# Side-chain replacements in a nanobody against a GIY-YIG protein

The target is a bacterial GIY-YIG domain-containing protein.

Target sequence: MQNKGFVYILRSLKNNKFYIGSSSNLVTRFRQHQLGYVKATRYIRPLKLELFQEYSDINLARAIEQKLKKLKRKDYVENIIRDGSIAMGP

Starting nanobody, numbered sequentially rather than by an antibody scheme: EVQVVESGGGLVQPGGSLRLSCAASGFTFSSEPYIMGWYRQAPGNQHERVAIILDDGNTNYPDSVKGRFTISRDNAKNTGYLQMNSLKSEDTAVYYCATLIERRSKTAEQYWGQGTQVTVSS

This is the structural model for those sequences.
Amino acid sequence: MQNKGFVYILRSLKNNKFYIGSSSNLVTRFRQHQLGYVKATRYIRPLKLELFQEYSDINLARAIEQKLKKLKRKDYVENIIRDGSIAMGP
Amino acid sequence: EVQVVESGGGLVQPGGSLRLSCAASGFTFSSEPYIMGWYRQAPGNQHERVAIILDDGNTNYPDSVKGRFTISRDNAKNTGYLQMNSLKSEDTAVYYCATLIERRSKTAEQYWGQGTQVTVSS
Repeated sequence: MQNKGFVYILRSLKNNKFYIGSSSNLVTRFRQHQLGYVKATRYIRPLKLELFQEYSDINLARAIEQKLKKLKRKDYVENIIRDGSIAMGP
Repeated sequence: EVQVVESGGGLVQPGGSLRLSCAASGFTFSSEPYIMGWYRQAPGNQHERVAIILDDGNTNYPDSVKGRFTISRDNAKNTGYLQMNSLKSEDTAVYYCATLIERRSKTAEQYWGQGTQVTVSS
């Protein structure tokens, strides 16, 4: 049995870059980012939660996260935020 | 058990306003970590985020509604709100309230309402 998973997109208010992640406990995970407990975002705080999206399990969420990261397309991430949803599948 | 119920939808002319409500039960906004949001779905589309509010009061909106829509909540009434101003025909959709709740020692769960229709037409 798999827990639900969430893909999320953060924007750094410091340098305007995006961070993409996935988690089953998004509210706590975002607090960890804001408190500086996540190394990948520690030095680009403060952060804004731009969007998150639910998936039926965490493995699916992780696959979507990796697919988005591999595209390395800031314009695609900006379109997702503009559209308010992630349309791609695994 | 957790439920959220939307109300306040209807027919409105372009340029008009509506206020949607999201009544929550089975948890309290003051006792659980949460993110509450409003989403919309037009026929043939996925749910689109139109607003979120975190338990610390921070909000976020896509550019398509920024400056026109305002999300808020009243913790004492266990109710969230979406104030929609300067409505346009492209805002026509079913609007859903959804609340992501993290219970202690557990993964987050998202609870969706049944939706309320908003129609912007002259």

All structures and binding effects here are computed predictions, not measurements.

## 1. Position 106

The first mutant changes the binder's lysine 106 to aspartate in CDR3, where the lysine has no consistent target contact. This is predicted to stabilize the complex, and the mutant becomes the parent for further changes. Asp106 makes a backbone hydrogen bond to target Ser24, which may help seat the loop.

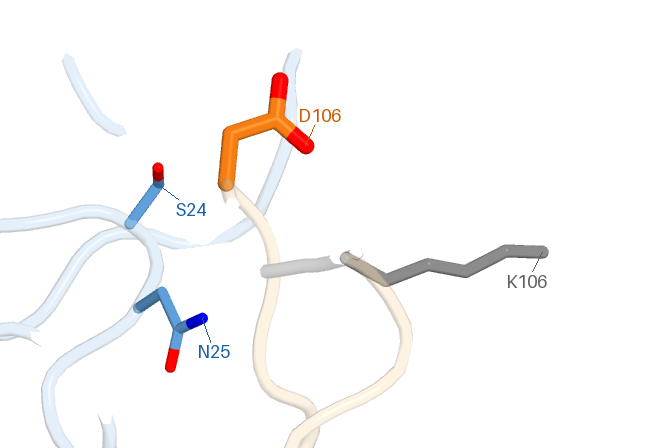
Lysine 106 (gray, old binder overlaid on the new pose) to aspartate (orange), with target Ser24 and Asn25 (blue). Only one of the repeated predictions is pictured each time, with dashes for its possible hydrogen bonds; some don't hold up in repeat predictions, and the text doesn't count them.

## 2. Positions 60, 102, 104 and 107

Asparagine 60 to tyrosine in CDR2 joins three CDR3 replacements: glutamate 102 to histidine, arginine 104 to histidine and threonine 107 to leucine. The old residues hydrogen-bond to target Glu50, Asn25 and Thr28, Asn25, and Asn3, respectively. The set is predicted to be severely damaging. No reliable pose emerges, so disruption of those bonds is only a guess.

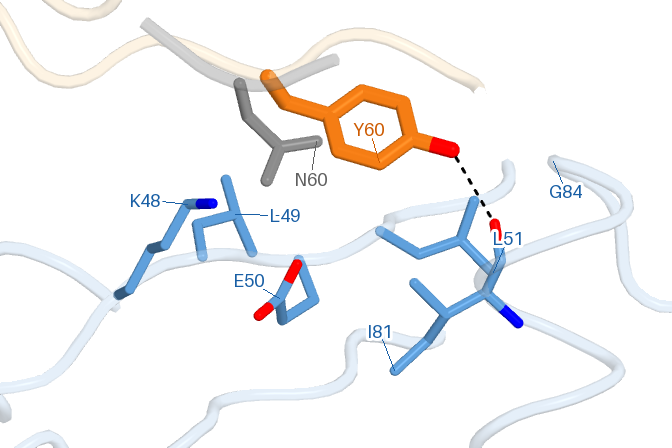
Asparagine 60 to tyrosine, near target Lys48, Leu49 and Glu50.

## 3. Positions 33, 60, 102 and 108

This mutant takes proline 33 to isoleucine, asparagine 60 to aspartate, glutamate 102 to isoleucine and alanine 108 to valine. Besides the bonds from Asn60 and Glu102, this involves CDR1's Pro33, resting on target Val27, and CDR3's Ala108, paired backbone to backbone with target Ser24. It is predicted to destabilize the complex greatly, and without a trustworthy pose the cause stays open.

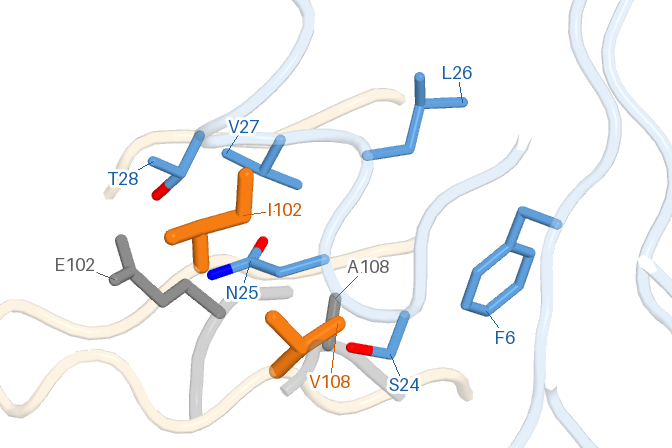
Alanine 108 to valine and glutamate 102 to isoleucine, overlaid on the parent's pose beside target Phe6 and Ser24 through Thr28.

## 4. Positions 60, 106, 108 and 110

Next come asparagine 60 to glutamine, aspartate 106 to threonine, alanine 108 to aspartate and glutamine 110 to phenylalanine. The first three old residues bond to target Glu50 or Ser24, while CDR3's Gln110 lies against target Phe52. The combination is predicted to be highly damaging. Its placement is too uncertain to interpret.

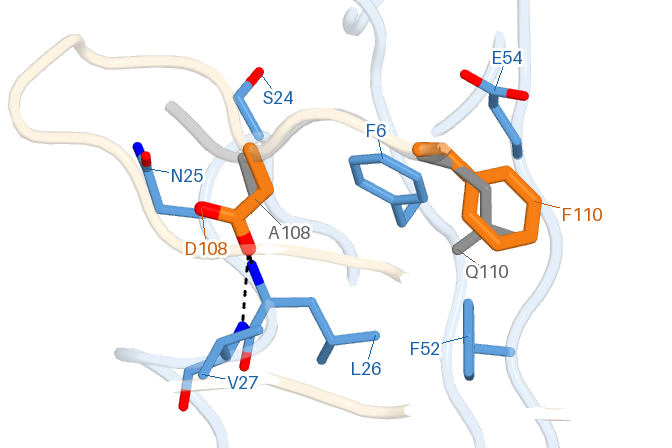
Alanine 108 to aspartate and glutamine 110 to phenylalanine, with target Phe6, Ser24 and Phe52.

## 5. Positions 60 and 106

Asparagine 60 to serine and aspartate 106 to glycine alter partners of target Glu50 and Ser24. The pair is predicted to destabilize the complex. Ser60 still bonds to Glu50, but Gly106 loses Ser24, and three other CDR3 residues lose hydrogen bonds to target Asn25. Glycine's flexibility may loosen the loop.

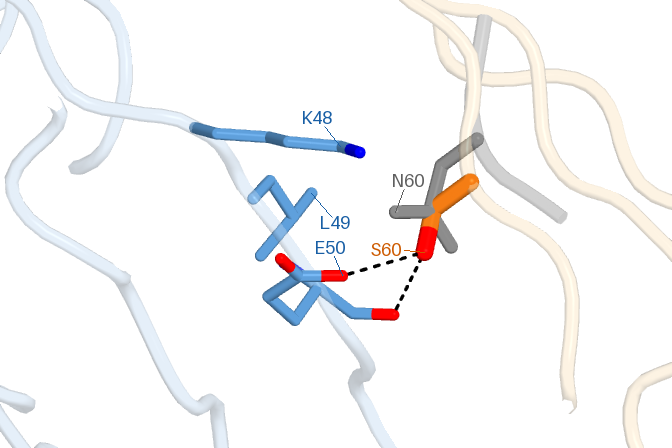
Asparagine 60 to serine, with target Lys48, Leu49 and Glu50.

## 6. Positions 54 and 60

Asparagine 60 to serine, facing target Glu50, now accompanies leucine 54 to valine in CDR2, where the leucine touches target Phe30. This is predicted to be advantageous and gives the new parent. Val54 contacts target Phe30 and Leu49, and Ser60 bonds to both the side chain and backbone of Glu50. Shorter side chains may let CDR2 settle closer. The result also points to glycine as the previous mutant's problem.

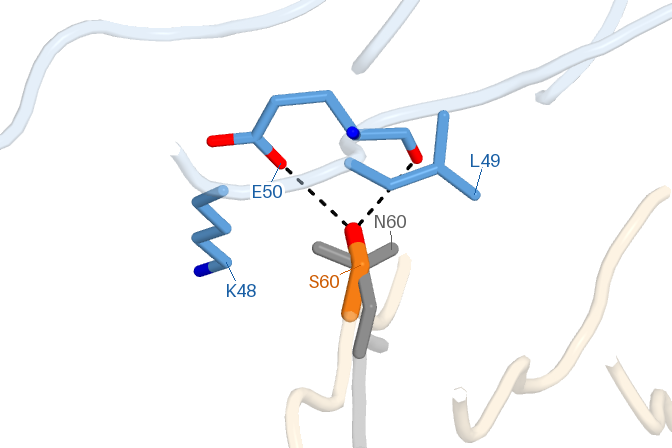
Asparagine 60 to serine, beside target Lys48 through Glu50.

## 7. Positions 52 and 100

The replacements are isoleucine 52 to leucine in CDR2 and leucine 100 to tyrosine in CDR3. Ile52 touches target Leu49, and Leu100 covers target Phe6, Leu26, Val27 and Phe52. The pair is predicted to be tolerated, with no clear gain, so the parent stays. Leu52 adds Phe52, while Tyr100 covers the same patch and bonds to the Leu26 backbone. Preserved hydrophobic coverage probably explains the tie.

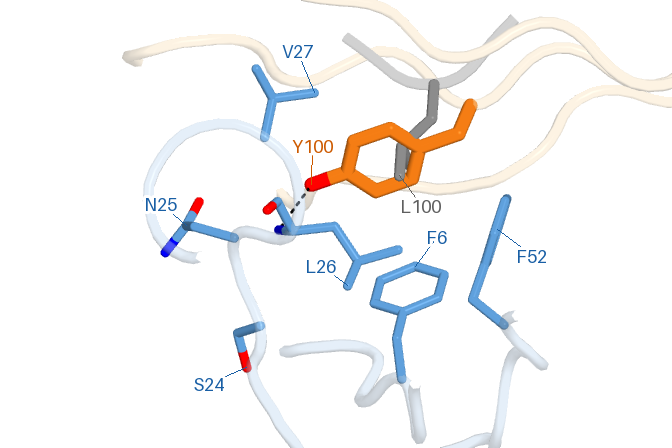
Leucine 100 to tyrosine, with target Phe6, Leu26, Val27 and Phe52.

## 8. Positions 105 and 108

Serine 105 to tyrosine and alanine 108 to threonine change CDR3 residues with backbone bonds to target Asn25 and Ser24, respectively. The mutant is predicted to be damaging. Thr108 keeps its bond and adds others to the backbone of target Leu26 and Val27, but Tyr105 disengages and binder Asp106 loses Ser24. The added bulk may shift the loop.

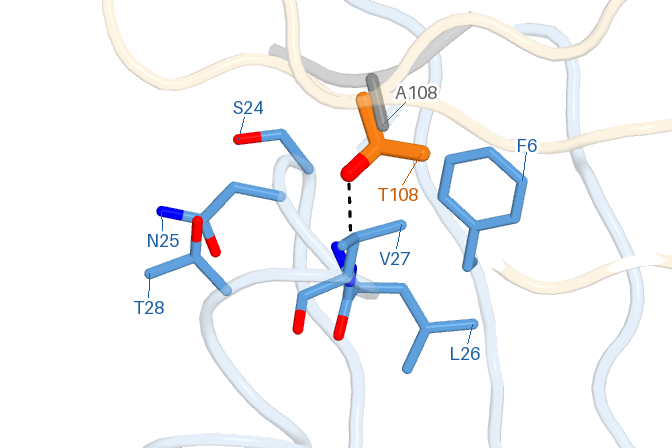
Alanine 108 to threonine, with target Phe6 and Ser24 through Thr28.

## 9. Positions 28 and 59

Here the binder changes threonine 28 to serine in CDR1 and threonine 59 to isoleucine in CDR2. The former has no lasting contact, and the latter only grazes target Lys48. Together they are predicted to stabilize the complex, and both carry forward. Neither gains a contact, so the cause is unclear, although binder Asn58 now bonds to the backbone of target Leu47.

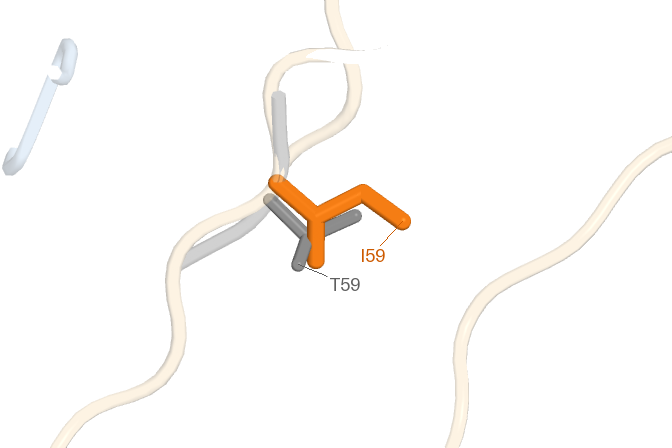
Threonine 59 to isoleucine, with no target residue near enough to draw.

## 10. Positions 108 and 110

Alanine 108 to isoleucine and glutamine 110 to asparagine affect contacts with target Ser24, Asn25 and Phe52. They are predicted to destabilize the complex strongly. Asn110 trades Phe52 for a hydrogen bond to target Glu54, and binder residues 106 and 108 both lose Ser24. Isoleucine may be too bulky for such a close backbone approach.

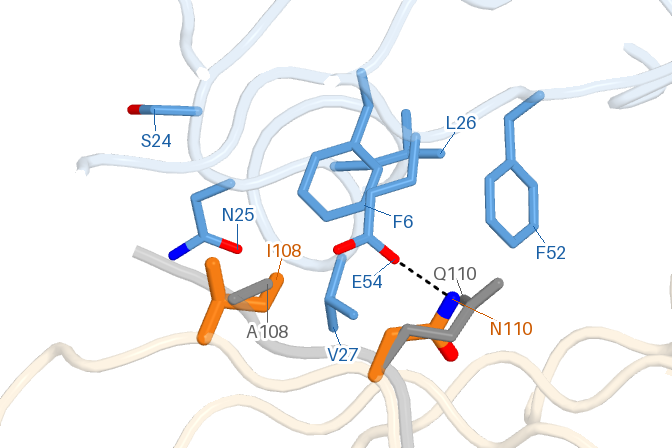
Alanine 108 to isoleucine and glutamine 110 to asparagine, with target Ser24, Phe52 and Glu54.

## 11. Positions 34 and 108

Tyrosine 34 to arginine in CDR1 comes with alanine 108 to valine. Tyr34 brushes target Val27, while Ala108 pairs with target Ser24. This mutant is predicted to be very damaging. Arg34 finds no stable partner, and Val108 gains hydrophobic contacts while both Ser24 bonds disappear. Crowding at 108 is plausible, though arginine may contribute.

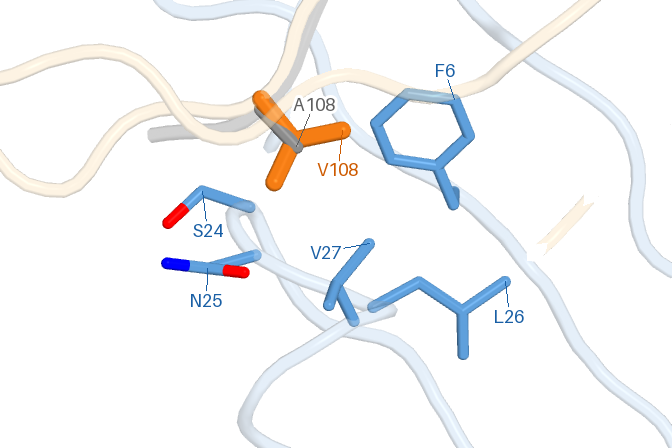
Alanine 108 to valine, with target Phe6 and Ser24 through Val27.

## 12. Positions 34 and 106

Tyrosine 34 to tryptophan and aspartate 106 to asparagine involve the light contact with target Val27 and the bond to target Ser24. They are predicted to be tolerated without benefit, and neither is kept. Trp34 remains peripheral, and Asn106 bonds to target Asn25 instead, suggesting that position 106 does not need a negative charge.

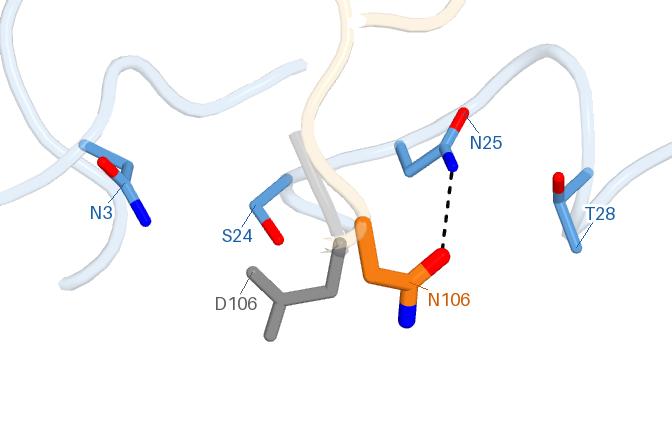
Aspartate 106 to asparagine, with target Asn3, Ser24, Asn25 and Thr28.

## 13. Positions 34 and 60

This mutant pairs tyrosine 34 to proline, near target Val27, with serine 60 to aspartate, where serine bonds to target Glu50. It is predicted to destabilize the complex severely. Asp60 forms a salt bridge with target Lys48 but sits near the negative Glu50, and binder Pro33 loses Val27. Charge repulsion, distortion of CDR1 by the new proline, or both could be responsible.

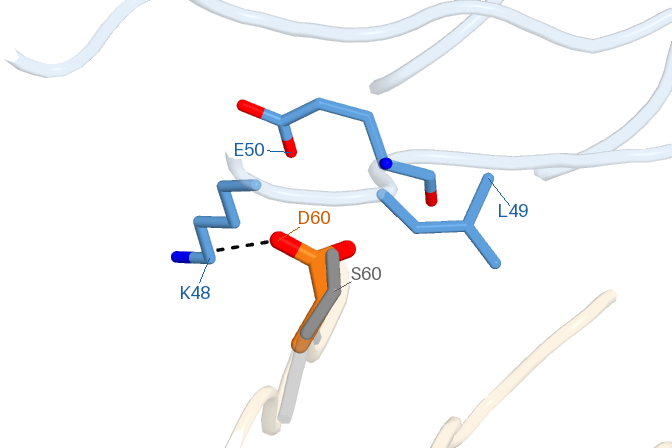
Serine 60 to aspartate, with target Lys48, Leu49 and Glu50.

## 14. Positions 30, 58, 104 and 110

The replacements are serine 30 to alanine (CDR1), asparagine 58 to threonine (CDR2), arginine 104 to serine and glutamine 110 to leucine. In this parent, Ser30 and Arg104 lack persistent contacts, Asn58 engages target Phe30 and the Leu47 and Leu49 backbones, and Gln110 touches target Phe52.

The set is predicted to be advantageous and becomes the parent. Ser104 makes a backbone bond to target Asn25, Leu110 lies across target Phe52 and Glu54, and binder Asp56 bonds to target Gln34. These gains may outweigh the bonds lost at 58, but no single replacement can be credited.

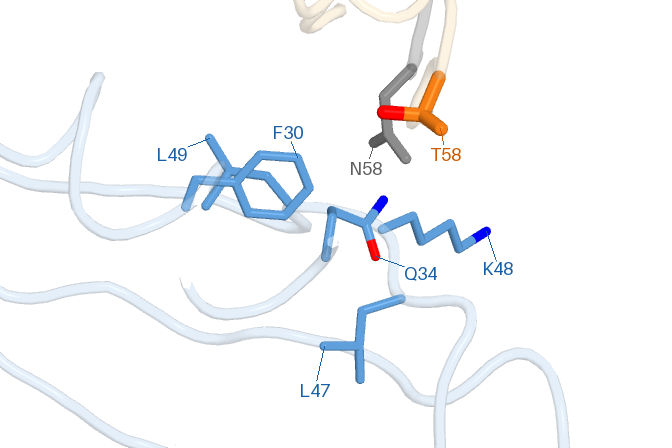
Asparagine 58 to threonine, with target Phe30, Gln34, Leu47 and Leu49.

## 15. Positions 54, 58, 106 and 110

Valine 54 to isoleucine and threonine 58 to asparagine, both near target Phe30, join aspartate 106 to glycine and leucine 110 to arginine, at the contacts with target Ser24 and Phe52. The result is predicted to be strongly damaging. Arg110 gains a salt bridge to target Glu54 and Asn58 regains a backbone partner, but Gly106 bonds to target Asn25 in place of Ser24. Glycine is again a suspect, though the contacts do not explain so large a loss.

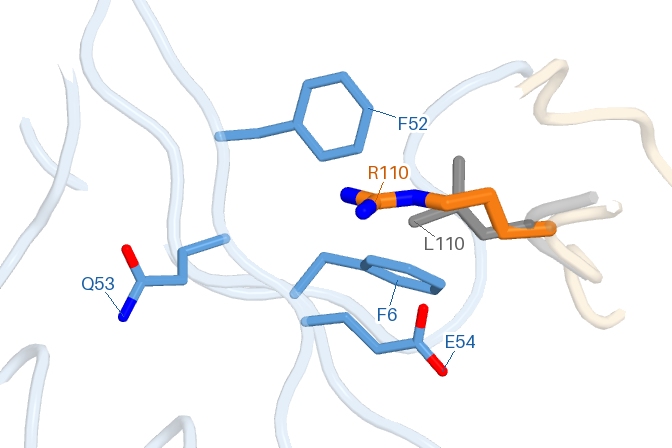
Leucine 110 to arginine, with target Phe6, Phe52 and Glu54.

## 16. Positions 35, 106, 108 and 110

Isoleucine 35 to phenylalanine in CDR1 accompanies aspartate 106 to leucine, alanine 108 to valine and leucine 110 to glycine. Ile35 touches target Leu26, Val27 and Leu49, and the others hold target Ser24 or Phe52. The mutant is predicted to destabilize the complex greatly. Phe35 reaches more residues and both Ser24 bonds survive, but Gly110 gives up Phe52. That loss, or crowding at 35 or 108, may be the cause.

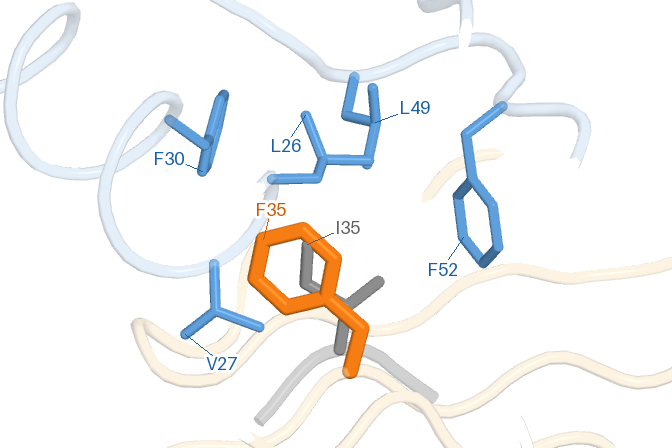
Isoleucine 35 to phenylalanine, with target Leu26, Val27, Phe30, Leu49 and Phe52.

## What the predictions favor

The best design is mutant 14, which also inherits the replacements of mutants 1, 6 and 9. Its complex is confidently modelled and predicted to be far more stable than the starting one.

Final sequence: EVQVVESGGGLVQPGGSLRLSCAASGFSFASEPYIMGWYRQAPGNQHERVAIIVDDGTISYPDSVKGRFTISRDNAKNTGYLQMNSLKSEDTAVYYCATLIERSSDTAELYWGQGTQVTVSS

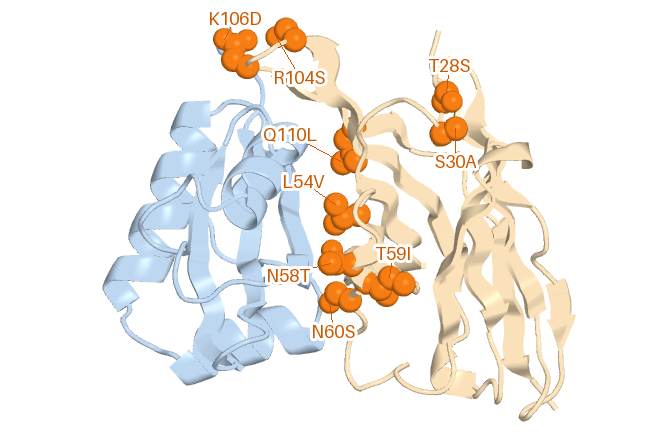
The final complex, with the target pale blue, the binder pale orange and changed side chains as orange spheres.

The predictions favor hydrophobic binder residues at 33, 35, 52, 54, 100 and 110, covering target Phe6, Leu26, Val27, Phe30, Leu49 and Phe52. Alongside, CDR3 grips target Ser24 and Asn25 through Glu102 and backbone bonds, doing best with alanine at 108 and small polar residues at 104 to 106. Serine at 60 suits target Glu50. Binder Arg49 bonds to the target backbone and binder Asp55 pairs with target Arg31, though neither is varied here.

They disfavor larger residues at 108, glycine at 106 and aspartate at 60, although each appears only alongside other replacements. An added salt bridge or broader packing does not by itself ensure a better predicted complex.